Researcher: The target is a Smr/MutS family protein from a Rhodothermales bacterium.

Target sequence: MTRLSPDAPKSVTDDGRTVSIDVHGCSREEALRLIRQCVVLASARARDRVEVIHGIGGVIEQGLRSALSSGGLSGVTGSVTLSGRTVISLPLSGNPDRRRIGVSDLV

Starting minibinder sequence: MSRRYRRLLALLREALGPQVEVAARPRGDGRYEVILRARGEVRRFNVEAKFAPNFIDVKMDLYA

Here is the predicted structure of the unmutated complex.
Amino acid sequence: MTRLSPDAPKSVTDDGRTVSIDVHGCSREEALRLIRQCVVLASARARDRVEVIHGIGGVIEQGLRSALSSGGLSGVTGSVTLSGRTVISLPLSGNPDRRRIGVSDLV
Amino acid sequence: MSRRYRRLLALLREALGPQVEVAARPRGDGRYEVILRARGEVRRFNVEAKFAPNFIDVKMDLYA
């Protein structure tokens, strides 16, 4: 079954510590919505970080950094932007949830 | 070593992983020279860090 959604990320992977979401190619608004949902779910499943793949110097990077610095994503402790990606750190948490996060969890 | 410096190093180490050795030198006004060493390679970056009470935002300029 193919999920048809203009808001779907290109990929989501989850190794139990890092959730990596690839939103390059999405509009700025779509990417930010997906990233917010991903951060909420990653926090709920006690992940250490969210890695966002967004491309170099584009509107997604600019929008994400603005949202992070203005407090638009609650419960994050820091971010590092490096060559087309941003690693968002989450606070230390308890036992990681074994359920892996995938694309279907964000649509 | 200042609290801001320690917080910056902790964030970079978390984000870059244990295989990367990280050092930083303050340059003033929230700017740092960051030195990364991995697999015998050394790279230097100009880094701007913005510190808030519960959040640090860092952008690393890989190439000038």

Modeller: All the structures and binding outcomes here are computed, not measured.

Researcher: The first step is Phe55→Asp. This binder residue, in the fourth strand, rests against the target's Leu68, Val76, Thr77 and Gly78. Is the variant tighter or looser than the starting design, our template?

Modeller: Neither; predicted affinity is about the same, so the template stays. Aspartate keeps only the Thr77 contact. Elsewhere, the binder's Phe45 reaches the target's Leu82 and its Val58 backbone hydrogen-bonds to the target's Arg65, which may compensate.

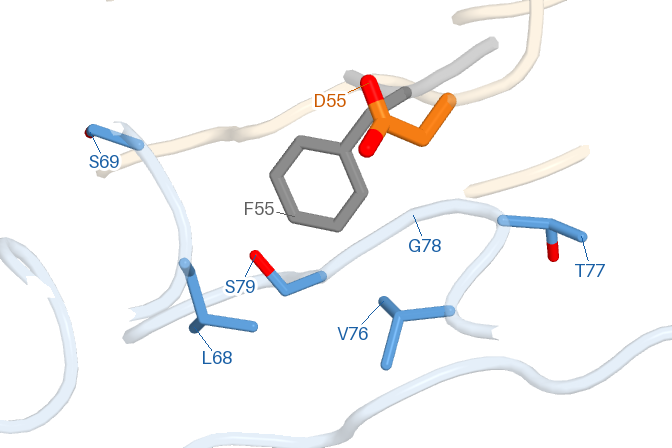
Phe55→Asp near the target's Leu68, Val76 and Thr77, with the old side chain gray, the new one orange and target residues blue. The close-ups each come from a single predicted structure, whose polar contacts are dashed; the text goes by what most predictions agree on, which may be fewer bonds.

Researcher: The binder's Ile56 makes backbone hydrogen bonds with the target's Thr77 and Ser79. How does Ile56→Asn compare with the template?

Modeller: It probably matches it and is not adopted. Asparagine keeps both bonds, which belong to the main chain and evidently don't require isoleucine.

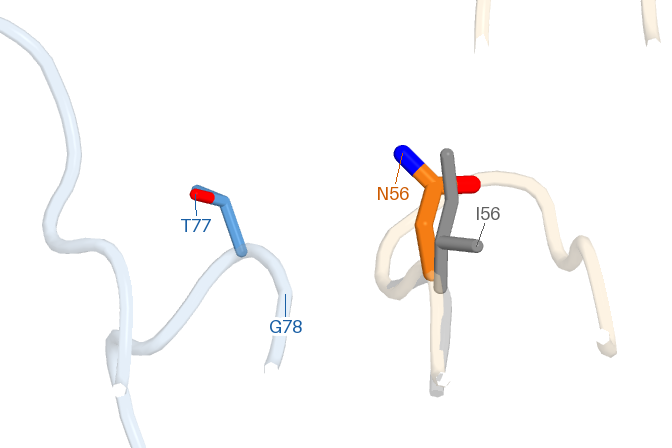
Ile56→Asn beside the target's Thr77 and Gly78.

Researcher: Further along that strand, Met60 touches the target's Val80 and pairs with the backbone of Thr81. What would you anticipate from Met60→Tyr?

Modeller: Essentially no change in predicted binding, and methionine stays. Tyrosine preserves the pairing and leans on the target's Leu82 instead of Val80, plausibly trading one hydrophobic contact for another.

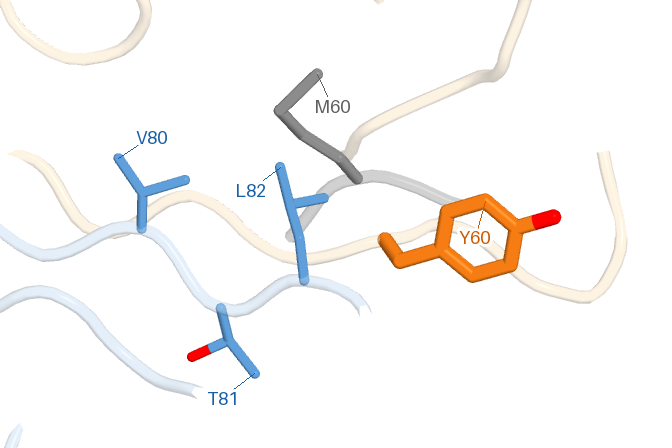
Met60→Tyr with the target's Val80, Thr81 and Leu82.

Researcher: In the binder's first helix, Glu14 forms a salt bridge with the target's Arg49. The binder's Val58 pairs with the target's Ser79 and Thr81 and touches Val80. How would binding shift with Glu14→Phe/Val58→Asn?

Modeller: It would likely weaken, and no reliable pose emerges. The pair removes a salt bridge and puts a polar group by the hydrophobic Val80; either could be responsible.

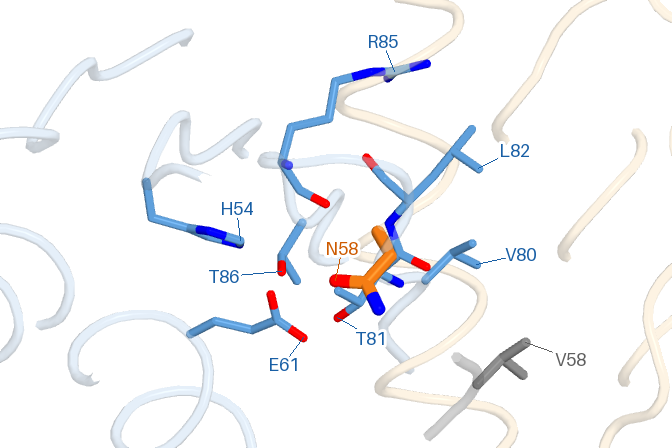
Val58→Asn, laid onto the template's pose, near the target's Val80, Thr81 and Leu82.

Researcher: The binder's Leu12 and Met60 both contact the target's Val80, and Met60 also pairs with Thr81. Would Leu12→Phe/Met60→Arg compromise the hold?

Modeller: Yes, the predicted hold is weaker, and the binder's placement is uncertain. A bulkier ring or a new charge might disturb the packing around Val80, but their effects can't be separated.

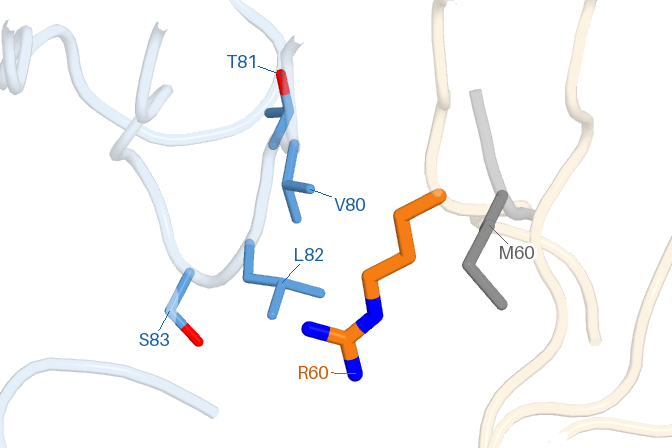
Met60→Arg near the target's Val80, Thr81, Leu82 and Ser83.

Researcher: Back to the binder's Ile56, backbone partner of the target's Thr77 and Ser79. Would Ile56→His make binding stronger?

Modeller: No, it is predicted to weaken, with no dependable pose. Since asparagine is tolerated, polarity alone is an unlikely cause. Perhaps the larger, rigid ring fits poorly beside the paired strands.

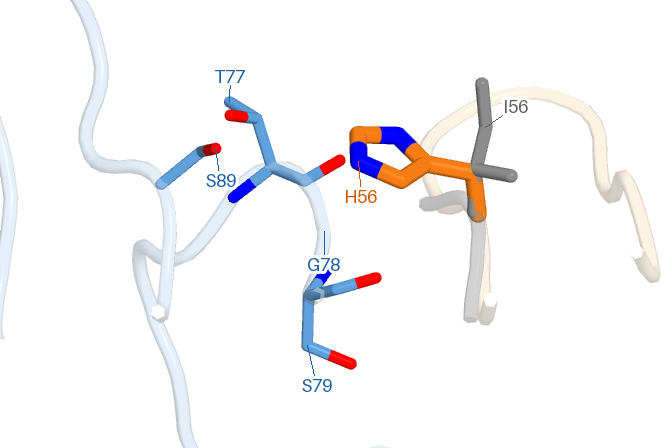
Ile56→His near the target's Thr77, Gly78, Ser79 and Ser89.

Researcher: The binder's Lys59 forms a salt bridge with the target's Glu61 and lies against Arg65, despite their like charges. Is Lys59→Ile tighter or looser?

Modeller: Looser, by prediction, and its position on the target is unresolved. Isoleucine cannot pair with Glu61, which may cost more than relieving the repulsion from Arg65 gains.

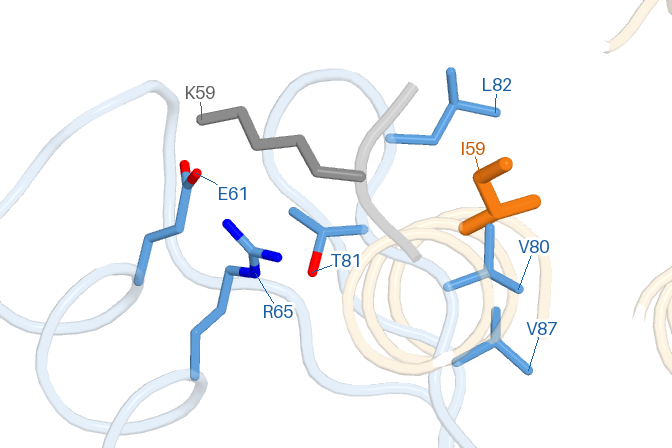
Lys59→Ile, laid onto the template's pose, near the target's Glu61 and Arg65.

Researcher: The binder's Asp57 has a salt bridge to the target's Arg65 and a hydrogen bond to Ser79. How do you rate Asp57→Pro?

Modeller: It probably underperforms the template, and no trustworthy pose is found. Proline removes the charge and may also distort the strand between two residues that pair with the target.

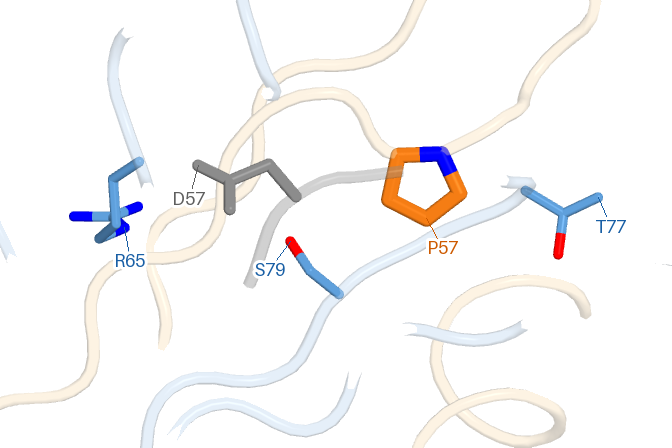
Asp57→Pro, laid onto the template's pose, near the target's Arg65, Thr77 and Ser79.

Researcher: The binder's Leu16 only grazes the target's Leu82, while its Phe55 covers the target's Leu68 and Val76 through Gly78. What do you expect of Leu16→Phe/Phe55→Gly?

Modeller: Essentially unchanged predicted binding, so the template stands. The new Phe16 settles against the target's Val80 and Leu82, while glycine just brushes Thr77 and the binder's Asp57 loses its salt bridge. Gains and losses may cancel.

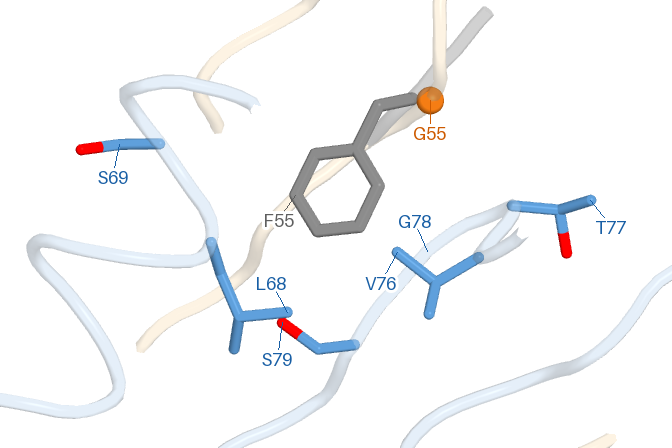
Phe55→Gly near the target's Leu68, Val76, Thr77 and Gly78.

Researcher: How would binding shift with Val58→Leu/Lys59→Trp? The valine pairs with the target's strand and touches Val80; the lysine bridges to the target's Glu61.

Modeller: It would likely weaken, with no convincing pose. Losing the lysine's charge fits the Lys59→Ile result, though added bulk at either position could contribute.

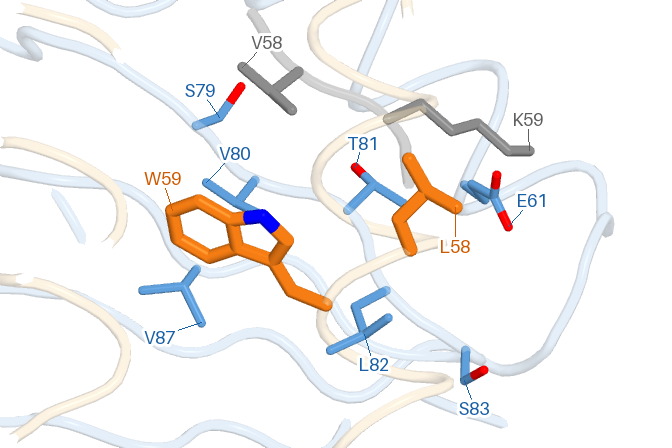
Val58→Leu/Lys59→Trp, laid onto the template's pose, near the target's Glu61, Val80 and Thr81.

Researcher: Would Lys59→Ile/Met60→Ser compromise the hold? These binder residues contact the target's Glu61 and Arg65, and Val80 and Thr81, respectively.

Modeller: Yes, probably, and the binding arrangement is again uncertain. Lys59→Ile is unfavorable by itself, so this says little about serine.

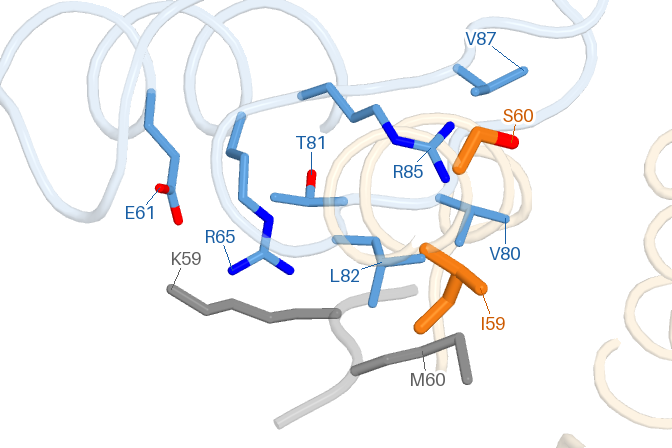
Lys59→Ile/Met60→Ser, laid onto the template's pose, near the target's Glu61, Arg65 and Val80.

Researcher: Leu11, in the binder's first helix, sits against the target's Gly78 and Val80. Would Leu11→Trp strengthen binding?

Modeller: No, it is expected to weaken, and the complex can't be modelled with confidence. Tryptophan may be too large for the space between the binder's helix and the target's strand.

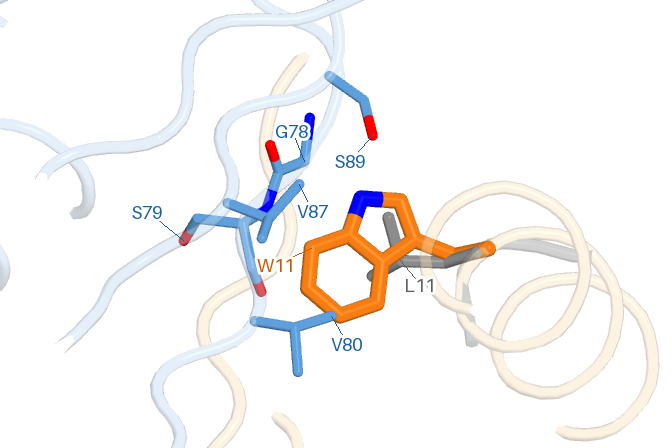
Leu11→Trp, laid onto the template's pose, near the target's Gly78, Ser79 and Val80.

Researcher: The binder's Asp61, in the fourth strand, has no stable contact with the target. Is Asp61→Glu tighter or looser?

Modeller: Much tighter, by prediction, and it becomes the template. The glutamate makes no stable target contact either. The binder's Phe45 gains the target's Leu82 and its Phe55 gains Ser69, while its Asp57 and Leu62 lose Ser79 and Ser83, respectively. These shifts don't explain so large a gain. Glutamate suits strands better than aspartate does, so it might steady the binder's fold.

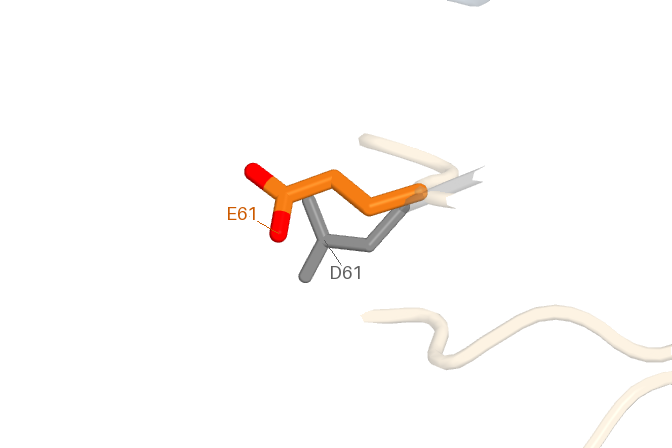
Asp61→Glu in the binder, with no target residue close enough to be drawn.

Researcher: In this template, the binder's Asp57 still has its salt bridge to the target's Arg65. How does Asp57→Asn compare?

Modeller: It probably underperforms, so aspartate stays. Asparagine hydrogen-bonds to the target's Arg65, Ser69 and Ser79, but has no charge. Together with the proline result, this suggests the charge pair is worth more here than extra neutral bonds.

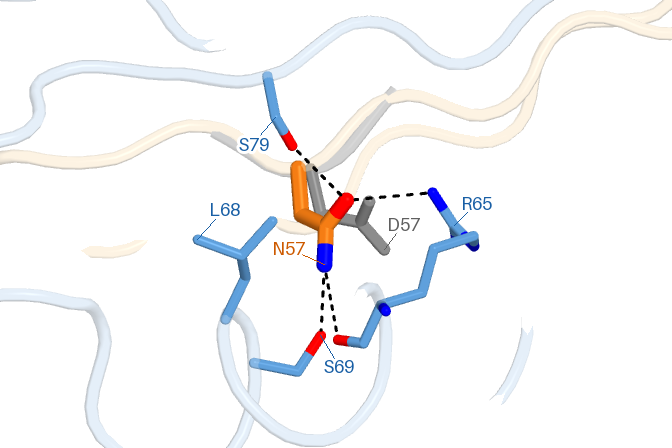
Asp57→Asn with the target's Arg65, Leu68, Ser69 and Ser79.

Researcher: The binder's Glu14 bridges to the target's Arg49 and now hydrogen-bonds to Ser89. What would you anticipate from Glu14→Arg?

Modeller: A predicted improvement, which is carried into the template. Arginine forms a salt bridge with the target's Asp48, lies against it and Leu92, and hydrogen-bonds to the backbone of Leu90 and Pro91. Its own backbone bonds to the target's Arg49. The long side chain seems to tie into two target loops, more than repaying the lost bridge.

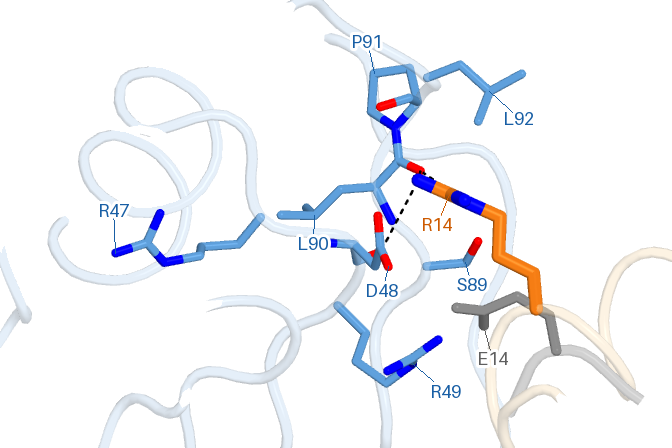
Glu14→Arg among the target's Asp48, Arg49, Leu90, Pro91 and Leu92.

Researcher: The binder's Phe55 now spans the target's Leu68, Ser69 and Val76 through Ser79. How would binding shift with Phe55→Ile?

Modeller: It would likely weaken sharply, so phenylalanine stays. Isoleucine misses Ser69 and Ser79, and the binder's Arg14 loses its links to the target's Asp48 and Arg49. Aspartate and glycine are tolerated here in the starting design, so losing the ring is not a sufficient explanation. The branched side chain may shift how this template sits.

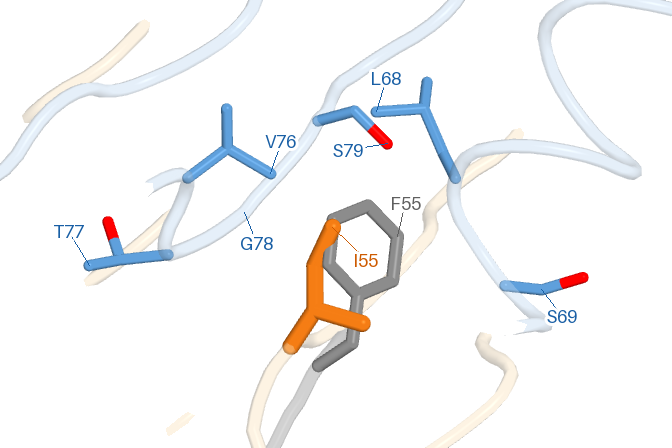
Phe55→Ile near the target's Leu68, Ser69 and Val76 through Ser79.

Researcher: The binder's Leu11 still rests on the target's Gly78 and Val80. Would Leu11→Asn compromise the hold?

Modeller: Unlikely; the predicted hold stays about the same, and leucine is retained. Asparagine exchanges the packing for a hydrogen bond to the backbone of the target's Ser79. Given the tryptophan result, size may matter more here than hydrophobicity.

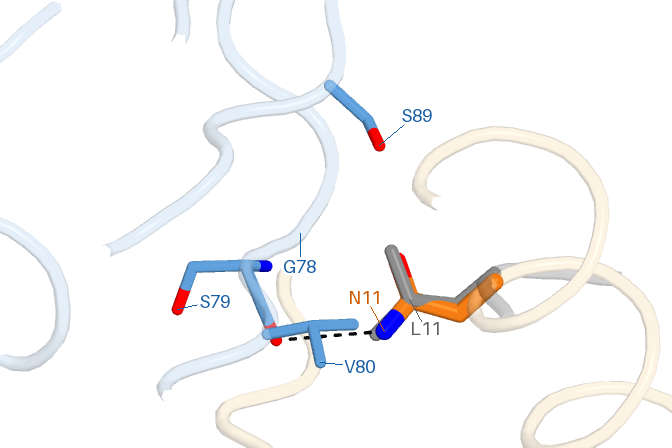
Leu11→Asn beside the target's Gly78, Ser79 and Val80.

Researcher: The binder's Leu16 has no lasting target contact, and its Phe45, in the third strand, touches the target's Leu82. Would Leu16→Phe/Phe45→Tyr strengthen binding?

Modeller: Yes, it is predicted to, and both replacements join the template. Phe16 reaches the target's Val80 and Leu82, Tyr45 keeps the Leu82 contact, and the binder's Lys59 adds one with the target's Thr81. Fuller coverage of that hydrophobic patch is a plausible reason, though neither replacement appears alone, so neither can take the credit.

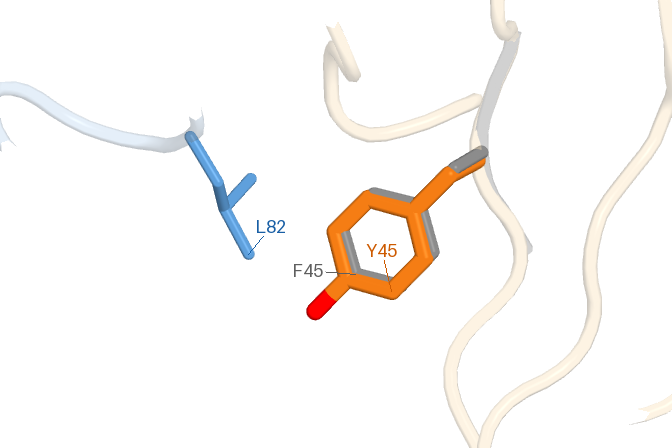
Phe45→Tyr beside the target's Leu82.

Researcher: Arg4, in the binder's first helix, makes no persistent contact with the target. Is Arg4→Asp tighter or looser?

Modeller: Neither; predicted affinity matches the template, which is kept. Aspartate also stays clear of the target, probably explaining why the charge reversal matters little.

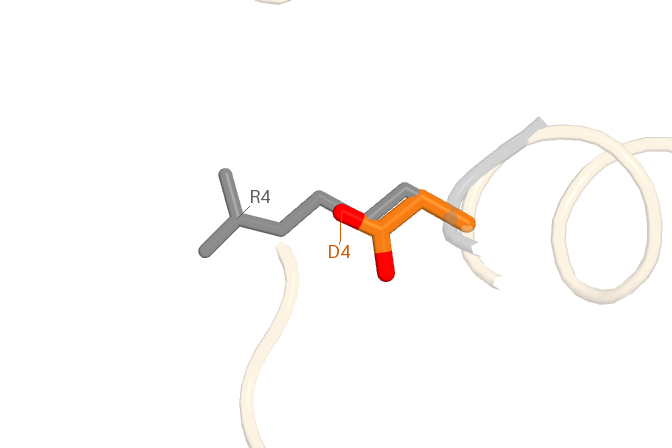
Arg4→Asp in the binder, with no target residue close enough to be drawn.

Researcher: Which design is best overall?

Modeller: The one carrying Glu14→Arg/Leu16→Phe/Phe45→Tyr/Asp61→Glu. It is predicted to bind far better than the starting design, with a confidently modelled interface.

Final sequence: MSRRYRRLLALLRRAFGPQVEVAARPRGDGRYEVILRARGEVRRYNVEAKFAPNFIDVKMELYA

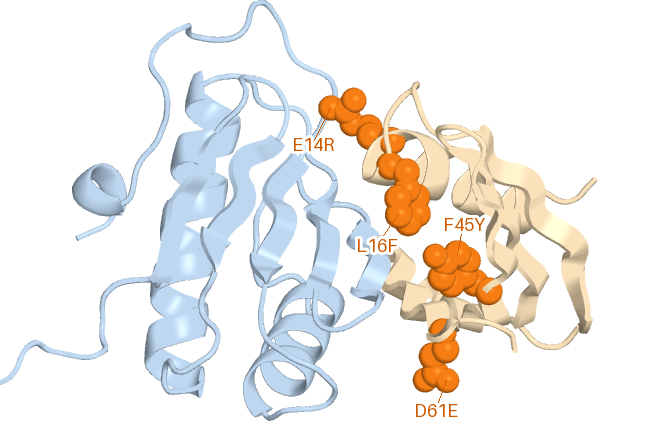
The final complex, with the target pale blue, the binder pale orange and the side chains that differ from the start as orange spheres.

Researcher: What does this target want from a binder?

Modeller: The predictions favor a strand whose backbone, at binder positions 56, 58 and 60, pairs with the target's Thr77, Ser79 and Thr81. Along it, they favor an acid at 57 for the target's Arg65 and lysine at 59 for the target's Glu61. The target's Val80 and Leu82 suit a largely hydrophobic cover, supplied by the binder's Leu11, Leu12, Ala15, Phe16, Tyr45, Val58 and Met60. Arginine is preferred at binder position 14, reaching the target's Asp48 and the backbone of Leu90 and Pro91. Glutamate is strongly preferred over aspartate at binder position 61, for reasons the contacts leave open.

The predictions argue against removing the charge at binder position 57 or 59, and against tryptophan at 11 or histidine at 56, though both of those sites accept asparagine. At 55, they favor keeping phenylalanine against the target's Leu68 and Val76 and avoiding isoleucine.